# Editing a minibinder against a bacterial winged helix-turn-helix transcriptional regulator

Target sequence: MLNPLLFKALCEPMRVGLLARLTQMPQPATVSQIAACCPIDLSVVSRHLAVLRDCGILKAEKRGKEVFYSVRYNELAATLRAMAEAIEQCCPQEDSHERCCNA

Starting binder, 91 residues: GAKRILREIKRDLIELIFPMIDGLENNPEEALKEMDDLLREIKRLLREFEKEEGISPYNMELFRILKKAYYTLKGLRPVIENKVMKAIAAQ

Predicted structure:
Amino acid sequence: MLNPLLFKALCEPMRVGLLARLTQMPQPATVSQIAACCPIDLSVVSRHLAVLRDCGILKAEKRGKEVFYSVRYNELAATLRAMAEAIEQCCPQEDSHERCCNA
Amino acid sequence: GAKRILREIKRDLIELIFPMIDGLENNPEEALKEMDDLLREIKRLLREFEKEEGISPYNMELFRILKKAYYTLKGLRPVIENKVMKAIAAQ
């Protein structure tokens, strides 16, 4: 079953852009560092990063007064396997599980 | 249709994307291009669904799964690329 929080988090182009930025910079990174080239309010960026944390894409770590974000790369394969399994449940191949998508 | 594309997504996950993120792909740059081609095809089909009137319950379920797969893969694309580049650098 696909994680519904993950799908919803990734529907927002701003969050995908912030995620892409984080992958292109040294990690972990603060909200200010991630937002450095964005003409967007830091509170808005902070809320988007929190959504990415809550869906499991990002890890947040408090160091003193600042929150540092990093990508949870160890979860990537599991997430993609869950997608493949959800598709198999719905649209099985001829030599696999029971069909769920055939009429 | 949608069922064929969903099967292609599963096939590409197993044969292209998993080997790529596990560091087993000989040509990861070409594999990323193939993933991008798949994403474009999925998007085109999603737009066709949005134009349809009276989508059957069966096709609506396929549409929902296709949409979830699309946005998840599209959103994770930079993470996938970064994971691949880290695996190459560690060799």

The site on the regulator was largely helical and hydrophobic. Binder helix 1 lay against target Leu80, Ile87 and Glu88, while helix 3 ran past target Phe7, Leu10, Leu19, Thr23, Tyr73, Leu76 and Met83. All structures and binding effects here were computed rather than measured, and may be mistaken.

Each variant carried one binder edit and was compared with the reference, the best design up to that point.

## 1. G75L

Gly75, in binder helix 3, grazed target Val16. G75L was predicted to weaken binding greatly. No reliable pose emerged, suggesting that the helix lay too close to the target to admit a leucine side chain.

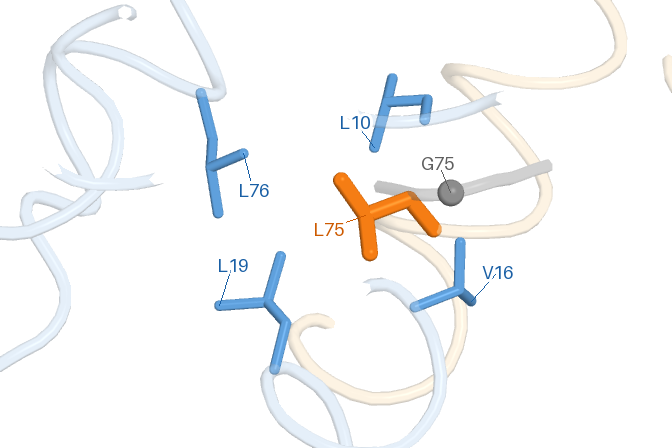
G75L overlaid near target Leu10, Val16, Leu19 and Leu76, with the old side chain gray, the new one orange and target residues blue. The close-ups each come from a single predicted structure, whose polar contacts are dashed; a bond that most other predictions lack is treated as absent in the text.

## 2. R7K

Arg7, in helix 1, only brushed target Pro92. The predicted affinity of the R7K variant came out about even with the reference. Lysine kept the positive charge but made no lasting contact, so that light touch probably contributed little.

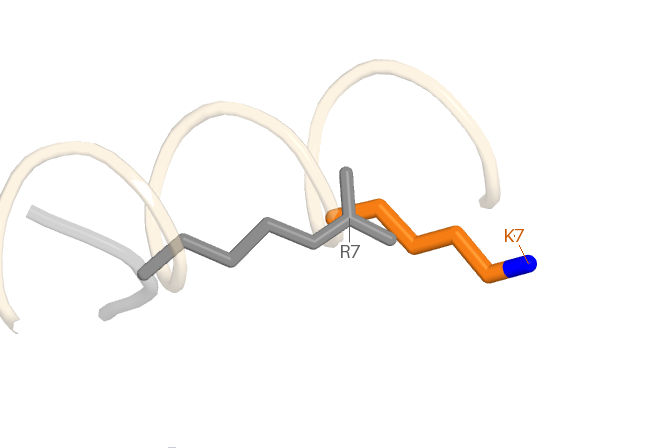
R7K, with the old binder overlaid on the new pose and no target residue close enough to draw.

## 3. N82I

Asn82, in helix 3, rested against target Thr23. The sequence containing N82I bound far more loosely in the prediction. Isoleucine reached Thr23 and Gln24, and the binder shifted, gaining a salt bridge from its Asp22 to target Arg81. The position may need a polar amide, which can form hydrogen bonds that isoleucine's side chain cannot.

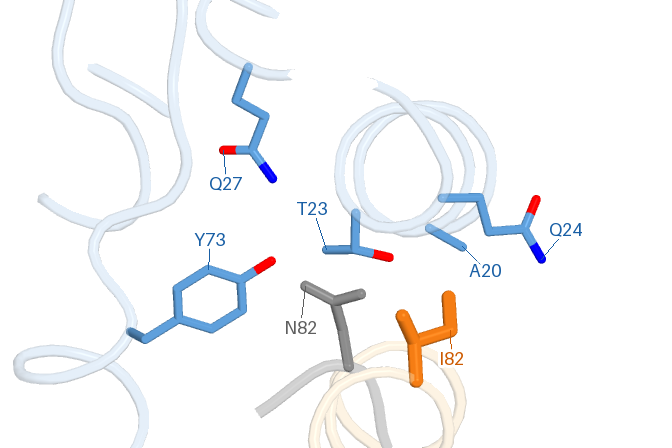
N82I beside target Thr23, Gln24 and Tyr73.

## 4. L46I

Leu46, in helix 2, had no persistent target contact. The L46I variant's computed affinity was lower than the reference's. Isoleucine also stayed clear of the target, although binder Ala69 settled against target Met83. The contacts did not explain the loss.

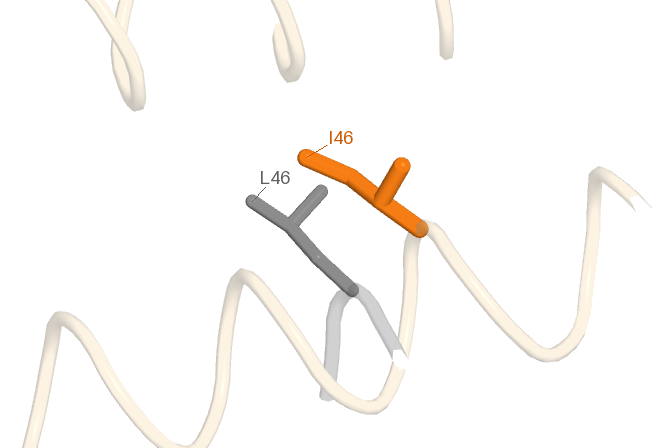
L46I, with no target residue within drawing range.

## 5. A69F

Ala69, in helix 3, lightly touched target Leu2 and Met83. The modelled grip of the A69F variant loosened. Phenylalanine reached target Leu80, Met83 and Ile87, but binder Leu73 lost Met83. The ring may have disturbed neighboring packing more than its added contacts could repay.

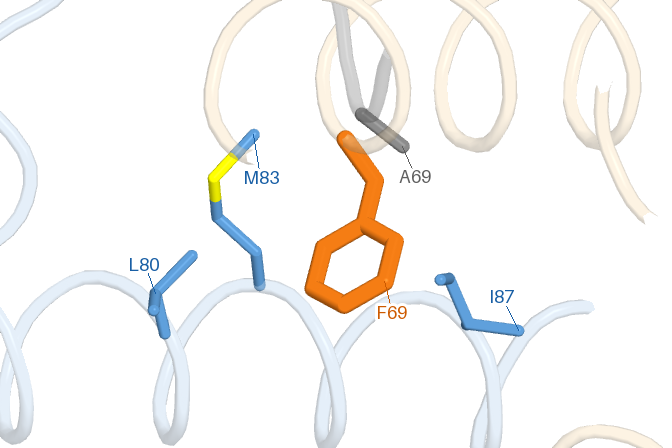
A69F among target Leu80, Met83 and Ile87.

## 6. K68T

Lys68, in helix 3, lay against target Phe7. K68T gave a much looser predicted binder than the reference, with no dependable pose. Lysine's long hydrocarbon stem can cover an aromatic ring, and threonine was probably too short to replace it.

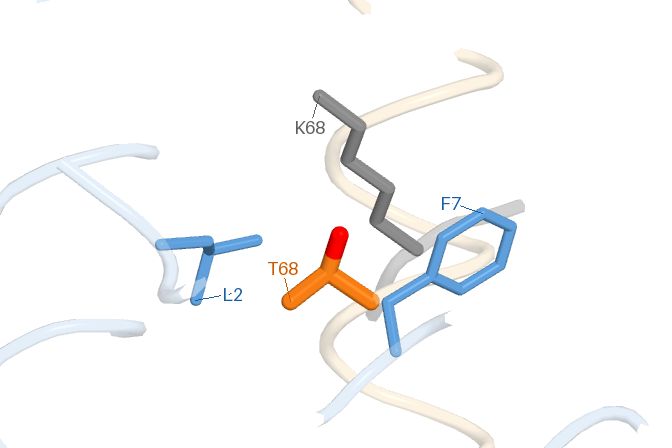
K68T laid onto the earlier pose, near target Leu2 and Phe7.

## 7. K67N

Neighboring Lys67 made no lasting contact with the target. K67N weakened predicted binding. Asparagine just grazed target Phe7, which hardly explains the result; its poorer ability to support a helix may have mattered.

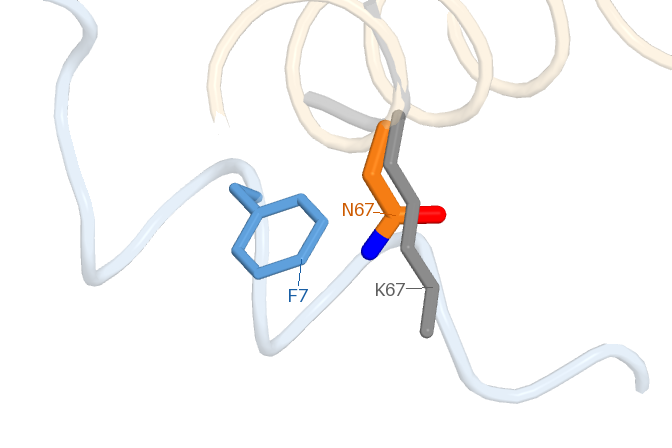
K67N near target Phe7.

## 8. I21D

Ile21, in helix 1, packed against target Leu80. The I21D variant came out far behind the reference in computed affinity and could not be placed reliably. Pressing a carboxylate against leucine would strip it of water without supplying a partner, a likely reason for the loss.

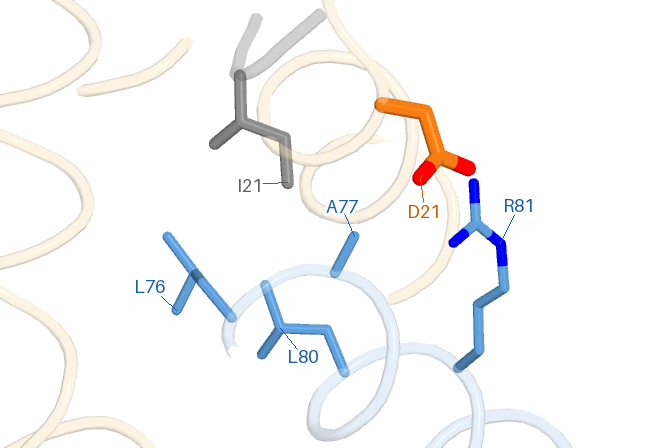
I21D laid onto the earlier pose, near target Leu76, Ala77, Leu80 and Arg81.

## 9. F18I

Phe18, in helix 1, had no consistent target contact. The sequence containing F18I was predicted to bind more loosely. Isoleucine met target Leu80 and Arg81, but the binder moved, separating its Leu73 from target Met83 and its Asn82 from Thr23. Gains along helix 1 apparently came at the expense of helix 3.

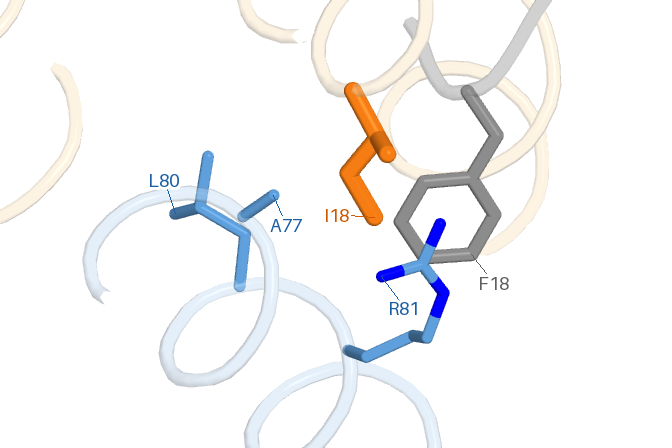
F18I beside target Ala77, Leu80 and Arg81.

## 10. T72V

Thr72, in helix 3, sat against target Leu10 and Met83. The T72V variant's predicted affinity was higher, and it became the reference. Valine packed against target Leu6, Phe7 and Leu10. It has nearly threonine's shape, with a methyl replacing the hydroxyl, so it probably suited this nonpolar patch without demanding more room.

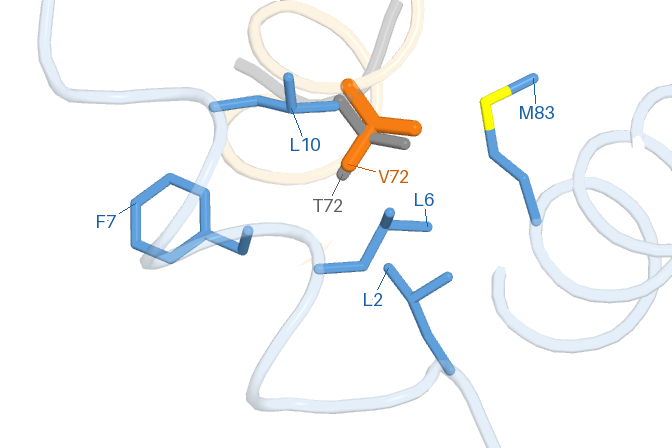
T72V among target Leu6, Phe7, Leu10 and Met83.

## 11. V79M

Val79, in helix 3, nestled among target Leu19, Val71, Tyr73 and Leu76. The computed grip of the V79M variant loosened sharply, and no trustworthy pose was found. Methionine is also hydrophobic, but was probably too long for this pocket.

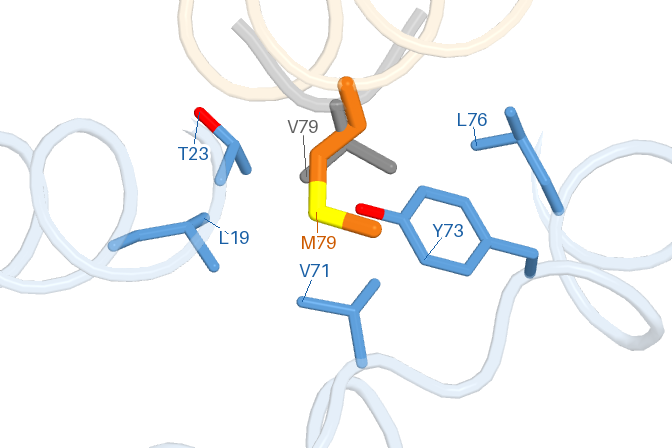
V79M laid onto the earlier pose, among target Leu19, Val71, Tyr73 and Leu76.

## 12. M20L

Met20, in helix 1, contacted target Leu80. M20L produced a tighter predicted binder and was carried forward with T72V as the new reference. Leucine kept the Leu80 contact, while target Glu94 exchanged binder Lys3 for Tyr58 as a partner. The less flexible leucine may have packed more steadily, though the contacts alone did not settle the cause.

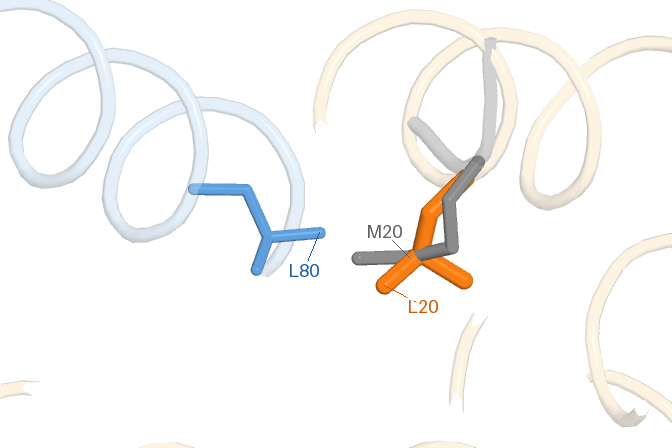
M20L beside target Leu80.

## 13. G75L

In the updated reference, Gly75 skimmed target Leu10, Val16 and Leu19. G75L again weakened predicted binding severely and left no credible pose. The same result in both backgrounds supported the inference that there was too little space here.

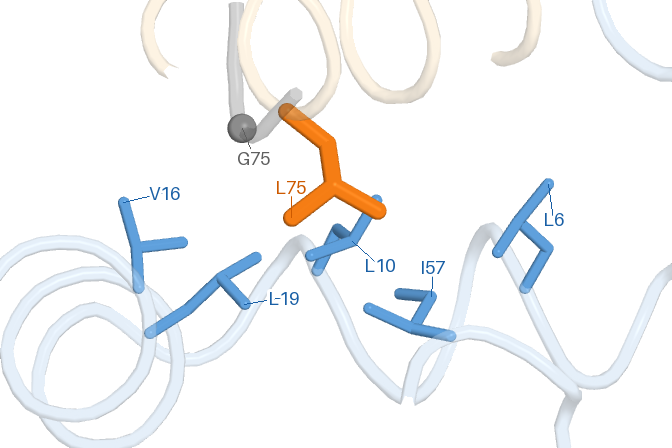
G75L laid onto the earlier pose, near target Leu10, Val16 and Leu19.

## 14. I80V

Binder Ile80, in helix 3, leaned on target Leu76. The I80V variant came out roughly level with the reference in predicted affinity and was not kept. Valine still reached Leu76, although contacts elsewhere lapsed, including binder Ile17 with target Met83. Isoleucine's extra carbon seemed dispensable here.

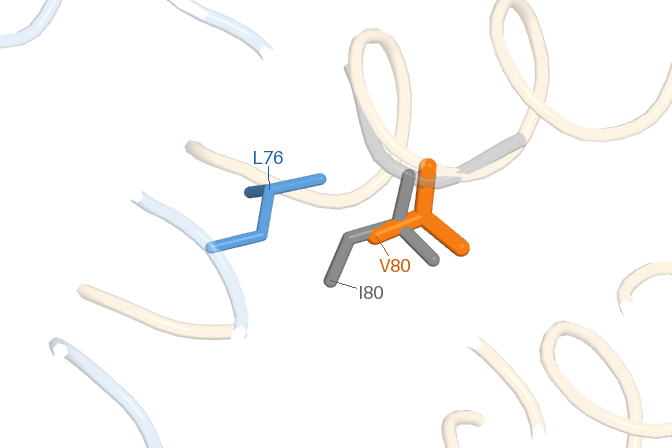
I80V beside target Leu76.

## 15. I17T

Ile17, in helix 1, packed against target Leu80, Met83 and Ala84. The sequence containing I17T bound much more loosely in the model. The pose shifted, bringing threonine against target Ala77, Leu80 and Arg81. Binder Lys10 gained a salt bridge to target Glu88 but lost its hydrogen bonds to the target backbone. A smaller, polar residue probably anchored the helix poorly on this hydrophobic surface.

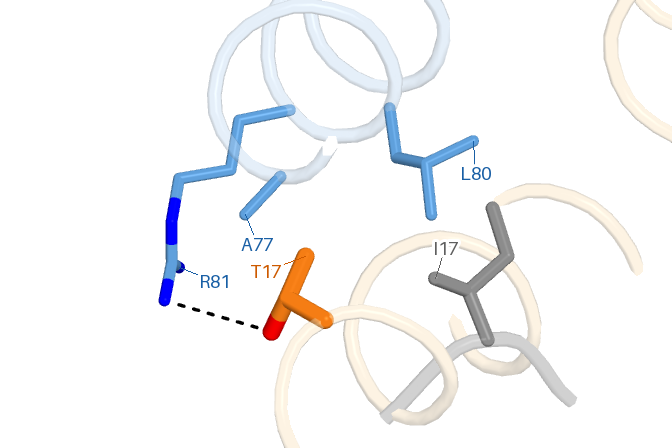
I17T near target Ala77, Leu80 and Arg81, with the old binder overlaid on the new pose.

## 16. K10Y

Lys10, in helix 1, lay along target Ile87 and Glu88 and hydrogen-bonded to the backbone of Glu88 and Cys90. The K10Y variant's computed affinity was far below the reference's. Tyrosine retained the packing but not the hydrogen bonds, and the binder shifted. Lysine's amino group likely suited the backbone carbonyls exposed where the target helix ends.

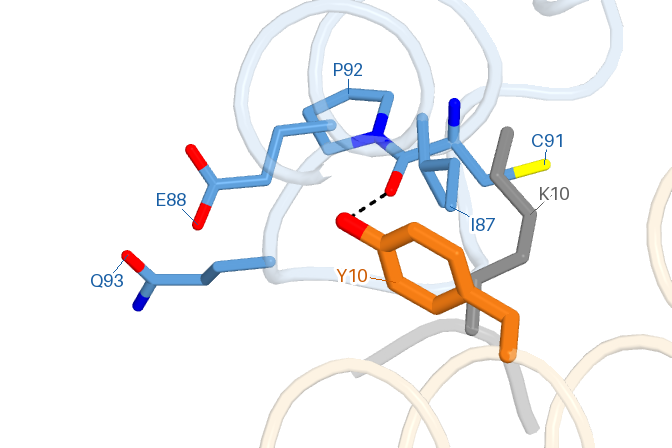
K10Y near target Ile87, Glu88 and Cys91, with the old binder overlaid on the new pose.

## 17. A2R

Ala2, at the start of helix 1, had no regular target contact. The predicted grip of the A2R variant neither tightened nor loosened appreciably, so the reference stood. Arginine found no steady partner either, and its charge presumably remained in solvent.

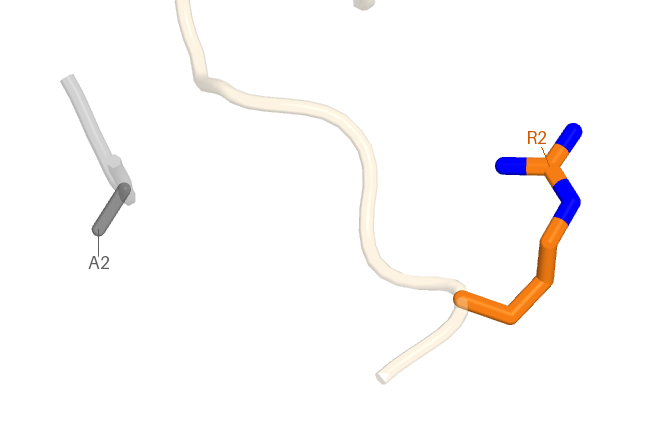
A2R, with the old binder overlaid on the new pose and no target residue near enough to show.

## 18. V79L

Val79 still occupied the pocket formed by target Leu19, Val71, Tyr73 and Leu76. V79L yielded a far looser predicted binder. In a shifted pose, leucine kept only Leu19 of those partners and met Ala20 and Thr23 instead. Like methionine, it seemed to extend too far for a space that fitted valine.

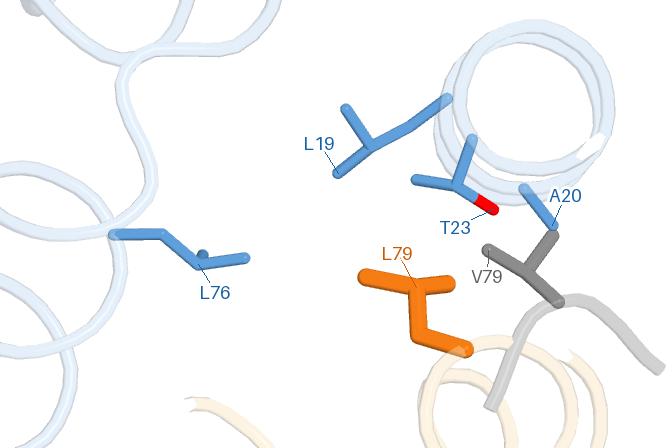
V79L near target Leu19, Ala20, Thr23 and Leu76, with the old binder overlaid on the new pose.

## 19. I17V

This edit shortened Ile17, which touched target Leu80, Met83 and Ala84, by one carbon. I17V weakened predicted binding. Valine held Met83 and Ala84 but lost Leu80, and binder Val72 lost its contact with Met83. Because the drop was smaller than with threonine, both reach and nonpolar character appeared to matter.

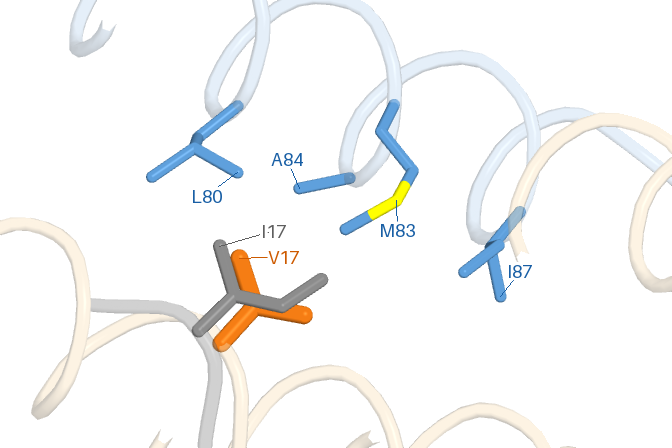
I17V among target Leu80, Met83, Ala84 and Ile87.

## What this target wants from a binder

The best design combined T72V and M20L. It had a confidently modelled interface and was predicted to bind better than the starting design.

Final sequence: GAKRILREIKRDLIELIFPLIDGLENNPEEALKEMDDLLREIKRLLREFEKEEGISPYNMELFRILKKAYYVLKGLRPVIENKVMKAIAAQ

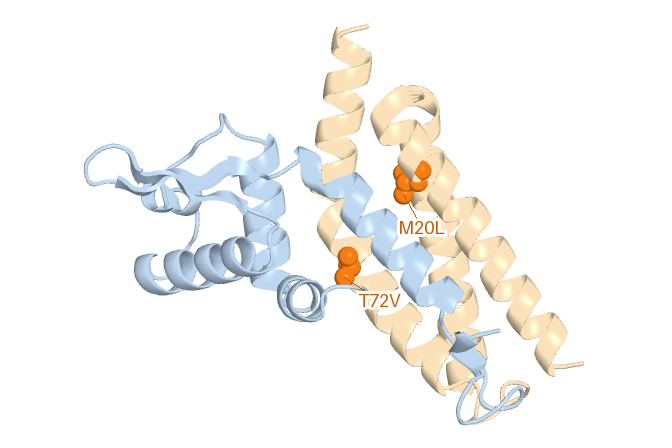
The final complex, with the target pale blue, the binder pale orange and the side chains changed by T72V and M20L as orange spheres.

The predictions favored closely fitted hydrophobic side chains on two binder helices. On helix 1, Ile17, Leu20 and Ile21 converged on target Leu80, with position 17 apparently needing isoleucine's reach. On helix 3, Val72 covered target Leu6, Phe7, Leu10 and Met83, Gly75 allowed a close approach, and compact Val79 fitted among target Leu19, Val71, Tyr73 and Leu76. Binder position 80 accepted either isoleucine or valine.

Around this core, the predictions favored keeping Lys68 against target Phe7, Lys10 for its hydrogen bonds to the target backbone, and Asn82, which in the final model hydrogen-bonded to target Tyr73 and the backbone of Thr23.

They disfavored added bulk at binder positions 69, 75 and 79, and the polar or charged replacements tried at 17 and 21. Positions with little target contact were not always free to change: the edits at 2 and 7 were tolerated, but those at 18, 46 and 67 were not. New contacts were a poor guide in themselves, since every variant that shifted the pose was predicted to bind more weakly. The gains came from nonpolar replacements of similar size at positions already touching the target.